A phenylalanine on a β-strand, offering both its ring and its backbone to a partner, marks this site on restriction endonuclease subunit R from a Crocitinomicaceae bacterium. All structures and binding effects described here are computed, not measured.

The target sequence, which may be one domain of the protein, is: MATETNQAWVQIGEQRLPQLNLPPFAANFRTSDKRNEIKCLSRKKFVALEPEEWVRQHWLHHLSQALNYPLGLISVEHPLNLNGMTRRADIICHDRQGQALLMVECKRHDVPLSKAVLDQILRYHLALKTPTILISNGMQHQAFSAGTNGFEALDFLPLYPKNAEK

The starting design, a 65-residue minibinder, is: MISIEKAKEVAKRYKDLVKKDGDVETIEEGDYIYILKREGDYINVSVRPKDEPIPIFFEIHKDEL

Backbone model:
Amino acid sequence: MATETNQAWVQIGEQRLPQLNLPPFAANFRTSDKRNEIKCLSRKKFVALEPEEWVRQHWLHHLSQALNYPLGLISVEHPLNLNGMTRRADIICHDRQGQALLMVECKRHDVPLSKAVLDQILRYHLALKTPTILISNGMQHQAFSAGTNGFEALDFLPLYPKNAEK
Amino acid sequence: MISIEKAKEVAKRYKDLVKKDGDVETIEEGDYIYILKREGDYINVSVRPKDEPIPIFFEIHKDEL
């Protein structure tokens, strides 16, 4: 399975992009003297190819192609305000009424999703009142929904709900 | 493994087959299929293994050729 693919899947200069535990997609790369770039599905432009961006692009394609989230309702690097401080969410998926359905926090593939890392992210999103969060480093993916007593782990990746079509 | 270095080699070798904007050429080499398309100052190189339907694209500027 994935344990047999420990080599770089795509080589771009000195960058080696691993095969992630997500469906492949037709990635579009560009390179220059200054940086390597990848075309962002949501932003419709080439952006810097950072390791986290490789994970983010996989999720953008998977959310829209397999999980039925409308691409036009997905925002990338969305500004958030928490206690007067501005931050950016990696990915936010909205319903047609403009309500946030799912937030995705992307980490680079080589950052372990330890309990400490997850707890920090979950605490932050509890303060934001995020209804559902998906945390992924591209190799492991963990989803949580807000309940009455904090976040509860989900055994599945959340699909775009059919009742949100109204 | 798919690499931009190999895509550049293929583009350099066959760039004269795709001189005009919109020109397209398909090159089969080894276990890979390359599709070159002239898009202004770029050659877009689509690369896939023969047994895989999903390609990777590299946009290569003429100055790198």

In the starting model, the binder's fourth strand (Ile56 to Glu59) pairs with the target backbone at Ala27 and at that phenylalanine, Phe29. The preceding binder loop rests against target Pro24 to Ala26, while the binder's N-terminus pairs with target Trp9 and Gln11. Each variant mutates the best binder so far, termed the reference, and is compared with it.

For the p.Ile4Met variant, the predicted verdict is a greatly improved binder. In the first helix, Ile4 makes a backbone hydrogen bond to target Gln11 and lies against target Ile12 and Thr31. Methionine keeps the bond and Ile12 but exchanges Thr31 for target Arg30, while binder Ser3 loses contact with Gln11. The longer, unbranched side chain probably fits this surface more easily. The mutation is carried forward.

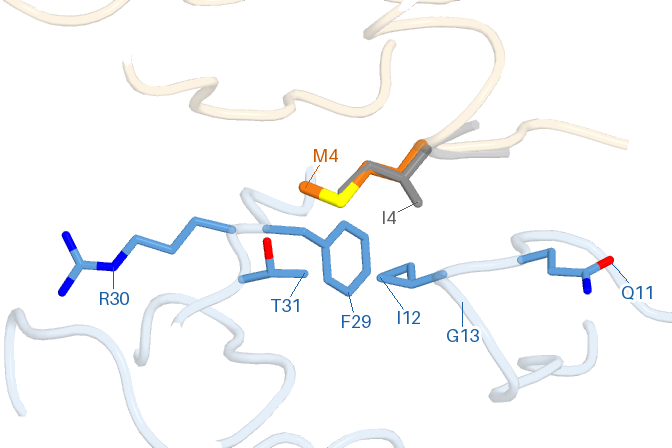
The p.Ile4Met mutation, old side chain gray and new orange, with target Gln11 to Gly13 and Phe29 to Thr31 in blue. In every panel, a dashed line is a polar contact in that particular model; the description keeps to bonds found in a majority of the models.

Introducing p.Met1Lys + p.Glu5Arg sharply decreases predicted affinity. In the reference, N-terminal Met1 lies along target Ala8, Val10 and Gln11, and Glu5, in the first helix, hydrogen-bonds to the backbone of target Gly13. The variant cannot be placed reliably. Replacing a nonpolar side chain and a hydrogen-bond acceptor with positive charges may unsettle this end, but neither mutation is isolated.

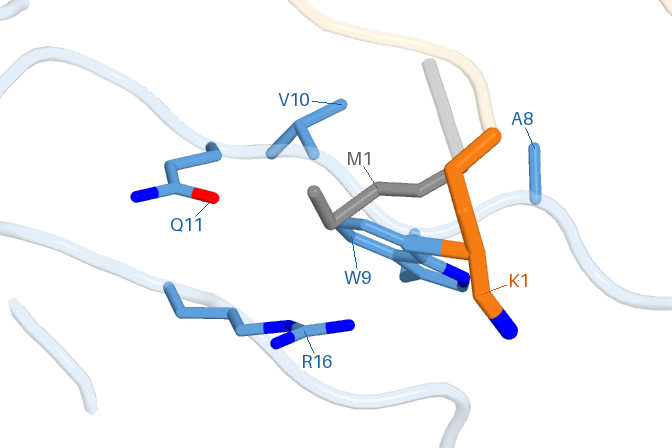
The p.Met1Lys mutation with target Ala8 to Gln11 and Arg16.

When p.Arg13Lys is introduced, the modelled complex is essentially no different. Neither side chain at this first-helix position consistently reaches the target, and the charge is conserved. The reference is retained.

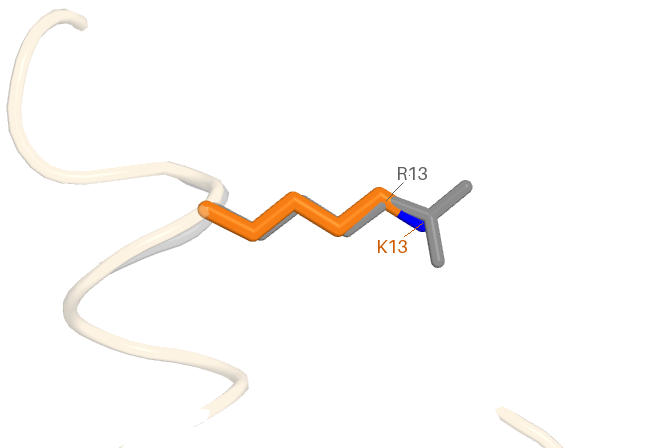
The p.Arg13Lys mutation, with no target residue near enough to draw.

With p.Lys6Gln + p.Ile54Val, predicted binding comes out stronger than for the reference. Position 6, in the first helix, has no persistent target contact in either form. In the loop, the smaller Val54 covers target Pro24, Phe25 and Ala26 as isoleucine does. Binder Ser3 regains target Gln11, whereas binder Glu5 and Phe58 lose target Gly13 and Ile12, respectively. These contacts do not explain the gain or assign it to either mutation. Both are carried forward.

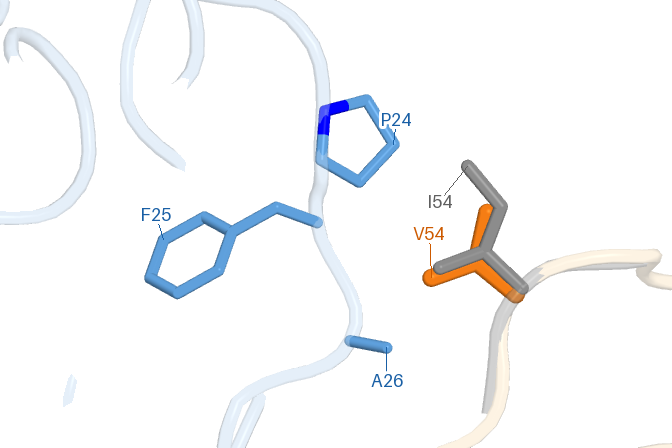
The p.Ile54Val mutation with target Pro24, Phe25 and Ala26.

For p.Met1Tyr + p.Glu59Phe, the computed verdict is a severely impaired binder. In the reference, Met1 touches target Val10 and Gln11, while Glu59 pairs with the backbone of target Phe29 and rests on target Phe46. The variant sits differently, with Tyr1 against target Lys115 and Leu118, and Phe59 against target Asn21, Leu22, Pro23 and His62. Either new ring could disfavor the original arrangement.

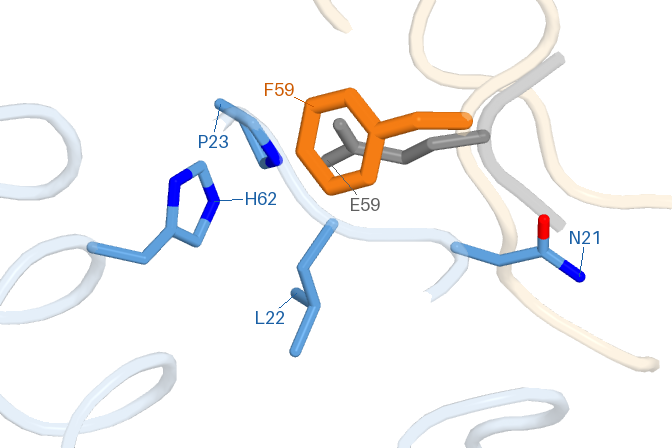
The p.Glu59Phe mutation with target Asn21 to Pro23 and His62, the reference binder laid onto the variant's pose.

Introducing p.Phe57His increases predicted affinity. Both residues, in the fourth strand, contact target Ala26 and Asn28 and pair with the backbone of target Ala27 and Phe29. The difference appears nearby, where binder Glu59 gains a hydrogen bond to Asn28. A smaller, polar ring may suit that amide better and help the glutamate approach it. The variant becomes the reference.

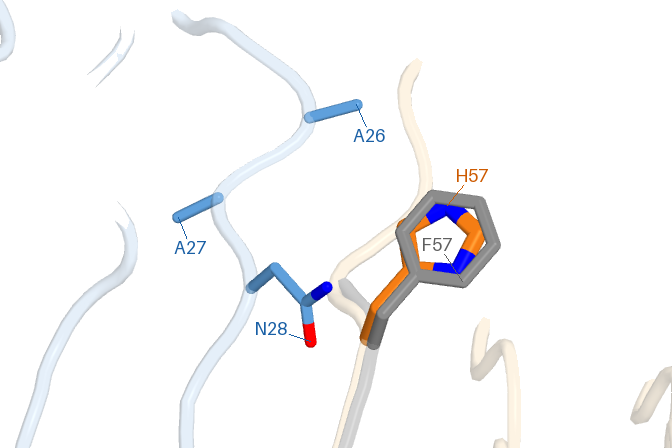
The p.Phe57His mutation with target Ala26, Ala27 and Asn28.

When p.Met4Tyr + p.Glu59Phe is introduced, the modelled complex is much weaker. The binder shifts, and position 4 leaves target Gln11, Ile12 and Arg30 for Asn21. Position 59 leaves target Asn28, Phe29 and Phe46 for a patch comprising Asn21 to Pro23, His62, His141 and Leu157, with a backbone hydrogen bond to Asn21. Phe59 reaches a similar patch in both variants carrying it, which implicates it without isolating it.

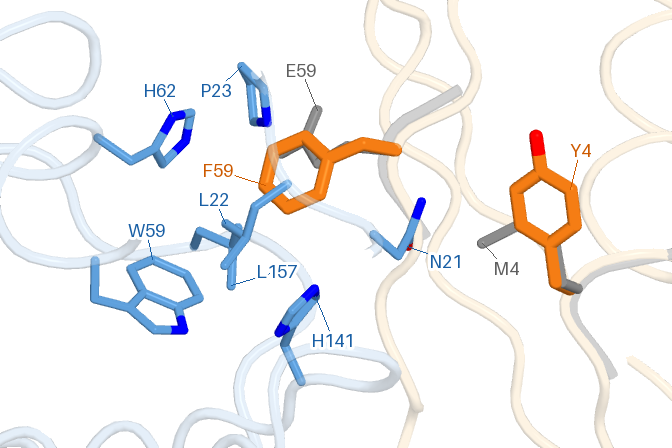
The p.Met4Tyr + p.Glu59Phe mutations with target Asn21 to Pro23, Trp59, His62, His141 and Leu157, the reference binder laid onto the variant's pose.

With p.Glu59Asp, computed binding is about equal to that of the reference. The shorter acid keeps the backbone pairing with target Phe29 and gives up target Asn28 and Phe46 for a salt bridge to target Arg30. Binder Tyr42 also meets Arg30, and binder Asn44 hydrogen-bonds to Asn28. Gains and losses appear to balance, and Glu59 is retained.

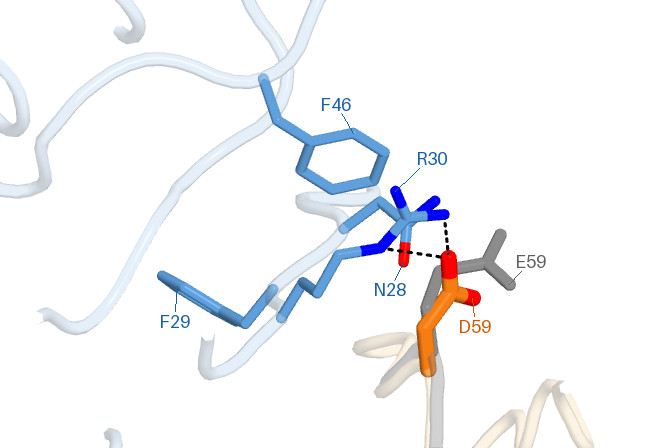
The p.Glu59Asp mutation with target Asn28, Phe29, Arg30 and Phe46.

The p.Tyr42Phe + p.Phe58Tyr variant is predicted to be a greatly impaired binder. Position 42, in the third strand, loses only a glancing contact with target Arg30. In the fourth strand, Phe58 sits on target Val10 and Phe29, whereas Tyr58 leaves Val10, reaches Arg30 and hydrogen-bonds to target Thr31. Binder Met4 loses Arg30, and binder Glu59 trades its bond to target Asn28 for a salt bridge with Arg30. The added hydroxyl may draw the ring from its nonpolar seat, although position 42 could also contribute.

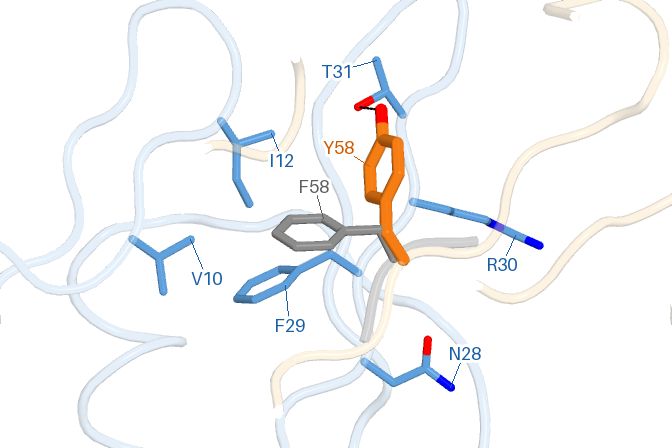
The p.Phe58Tyr mutation with target Val10, Ile12 and Asn28 to Thr31.

Introducing p.Phe58Trp + p.Glu64Asn greatly decreases expected affinity. Trp58 keeps target Val10 and Phe29 and adds Ile12, while loop position 64 only grazes target Thr31 in either form. However, binder Met4 loses target Arg30, and binder Glu59 loses its bond to target Asn28. The bulkier indole may displace its neighbors, but its effect is not separated from that of Asn64.

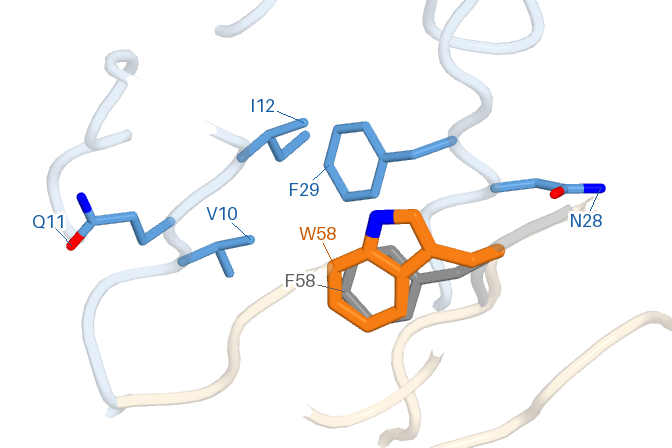
The p.Phe58Trp mutation with target Val10 to Ile12, Asn28 and Phe29.

When p.Val54Gly + p.Glu59Gln is introduced, the predicted complex is far weaker. No dependable arrangement emerges. Glycine removes the side chain covering target Pro24 to Ala26 and may loosen the binder loop, while glutamine neutralizes the acid that engages target Asn28 and Phe46. Either change could be responsible.

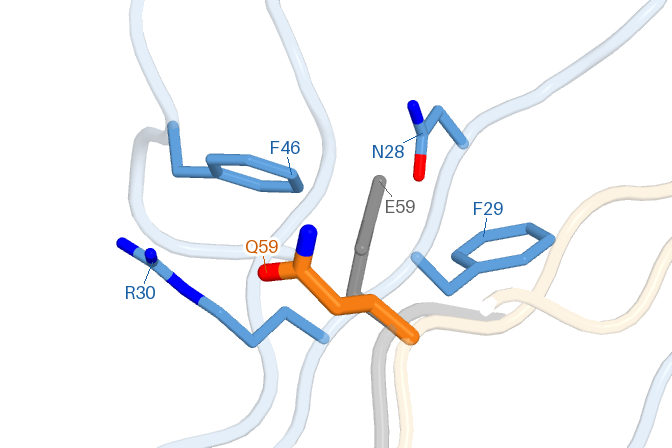
The p.Glu59Gln mutation with target Asn28, Phe29, Arg30 and Phe46.

With p.Ile56Glu, modelled binding comes out far weaker than for the reference. Ile56, in the fourth strand, nestles against target Val10 and Phe29, whereas the variant has no well-defined position on the target. The likely cause is the cost of burying a carboxylate against nonpolar side chains.

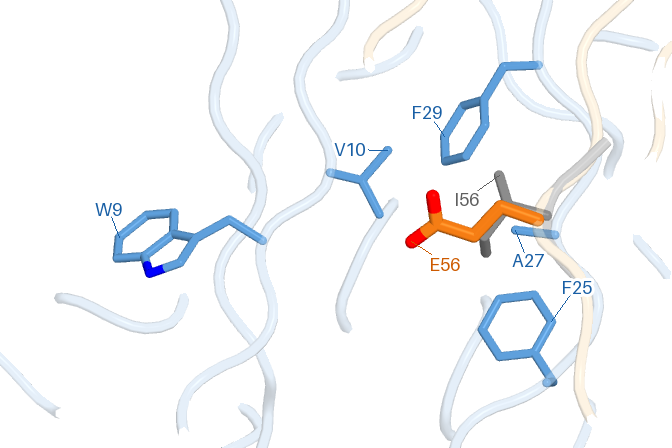
The p.Ile56Glu variant laid onto the reference pose, with target Trp9, Val10, Phe25, Ala27 and Phe29.

For p.Ser3Ala, the predicted verdict is a roughly equivalent binder. Ser3, in the N-terminal loop, leans on target Gln11, which alanine only brushes. The hydroxyl seems to contribute little, and the reference stands.

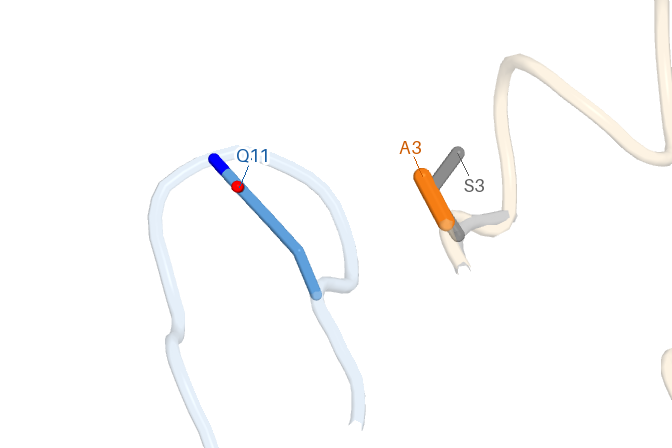
The p.Ser3Ala mutation with target Gln11.

Introducing p.Glu59Ala sharply lowers computed affinity. Alanine preserves the backbone pairing with target Phe29 but loses the hydrogen bond to target Asn28 and the contact with target Phe46. Unlike aspartate, it gains nothing in exchange, suggesting that this position needs side-chain interactions as well as strand pairing.

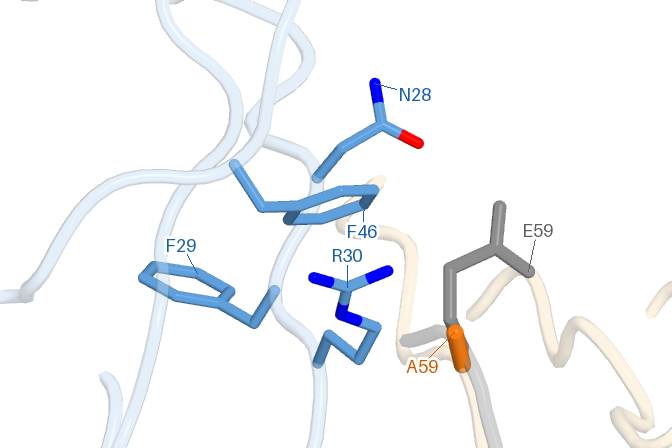
The p.Glu59Ala mutation with target Asn28, Phe29, Arg30 and Phe46.

When p.Pro55Trp is introduced, the complex is expected to be much weaker. Pro55 rests on target Ala26 just before the binder's fourth strand, whereas tryptophan merely skims target Phe25 to Ala27. Binder Val54 also loses Ala26, and binder Glu59 its bond to target Asn28. Proline's compact, rigid ring probably maintains a loop shape that seats the neighboring residues.

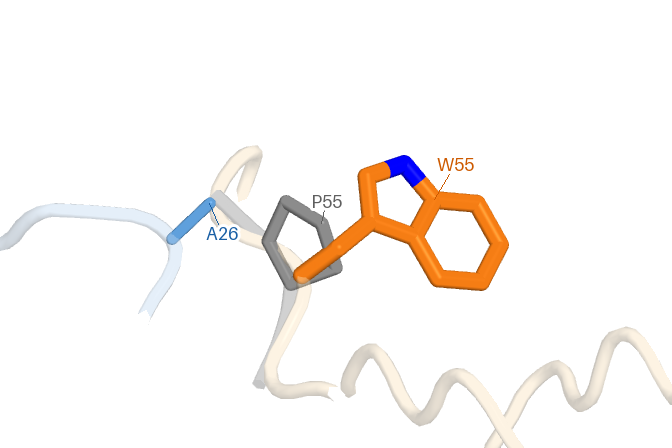
The p.Pro55Trp mutation with target Ala26.

With p.Met1Leu, predicted binding roughly matches the reference. Met1 here contacts target Trp9 and Gln11, while leucine lies along target Ala8, Trp9 and Val10. The terminus appears to accept either aliphatic side chain, and Met1 is retained.

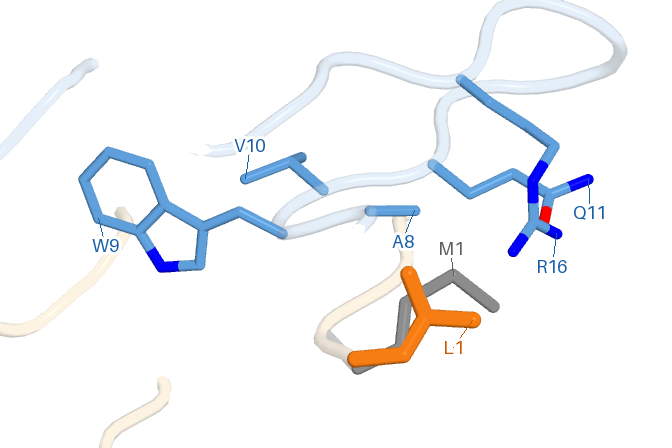
The p.Met1Leu mutation with target Ala8 to Gln11 and Arg16.

For p.Met1Gln + p.Glu59Ala, the computed verdict is a severely impaired binder. Its placement is too uncertain to assign contacts. Glutamine makes the side chain beside target Trp9 and Gln11 polar, and alanine removes the one engaging target Asn28 and Phe46. Since p.Glu59Ala alone produces a large predicted loss, nothing firm follows about Gln1.

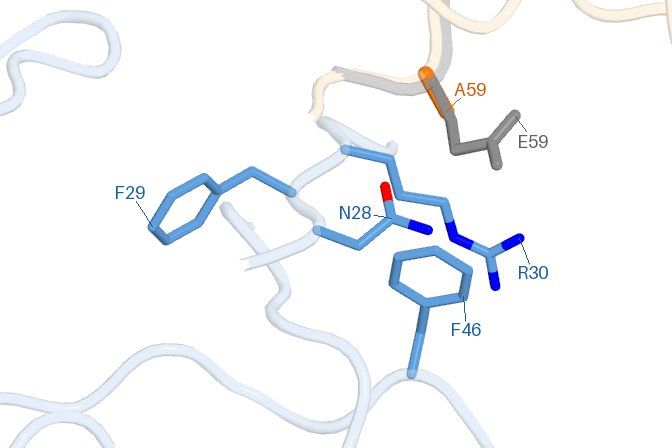
The p.Glu59Ala mutation with target Asn28 to Arg30 and Phe46, the variant laid onto the reference pose.

The best design overall carries p.Ile4Met + p.Lys6Gln + p.Ile54Val + p.Phe57His. It is predicted to bind far more strongly than the starting design, through a confidently modelled interface.

Its sequence is: MISMEQAKEVAKRYKDLVKKDGDVETIEEGDYIYILKREGDYINVSVRPKDEPVPIHFEIHKDEL

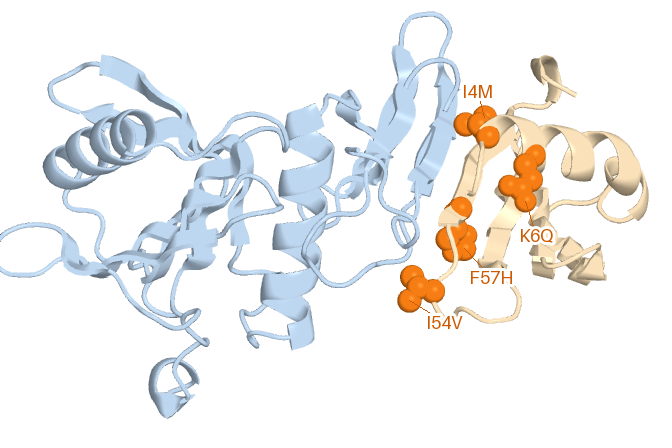
The whole final complex, target pale blue and binder pale orange, with side chains that differ from the start as orange spheres.

The predictions favor a binder that pairs with the target backbone through positions 2 and 4 (target Trp9 and Gln11) and positions 57 and 59 (target Ala27 and Phe29). Between these segments, nonpolar Ile56 and Phe58 of the binder cover target Val10 and Phe29. Methionine is preferred to isoleucine at binder position 4, and histidine to phenylalanine at 57, beside target Asn28. Position 59 is best served by an acid, either glutamate reaching target Asn28 and Phe46 or aspartate reaching target Arg30. The target loop from Pro24 to Ala26 suits a branched aliphatic residue at binder position 54 followed by proline, while positions 1, 3 and 13 tolerate conservative changes.

The clearest things to avoid are a negative charge at binder position 56, truncation to alanine at 59, and tryptophan in place of Pro55. Larger rings at 58, aromatic residues at 1, 4 or 59, glycine at 54, glutamine at 59 and positive charges at 1 and 5 also accompany large predicted losses, although that evidence comes only from paired mutations.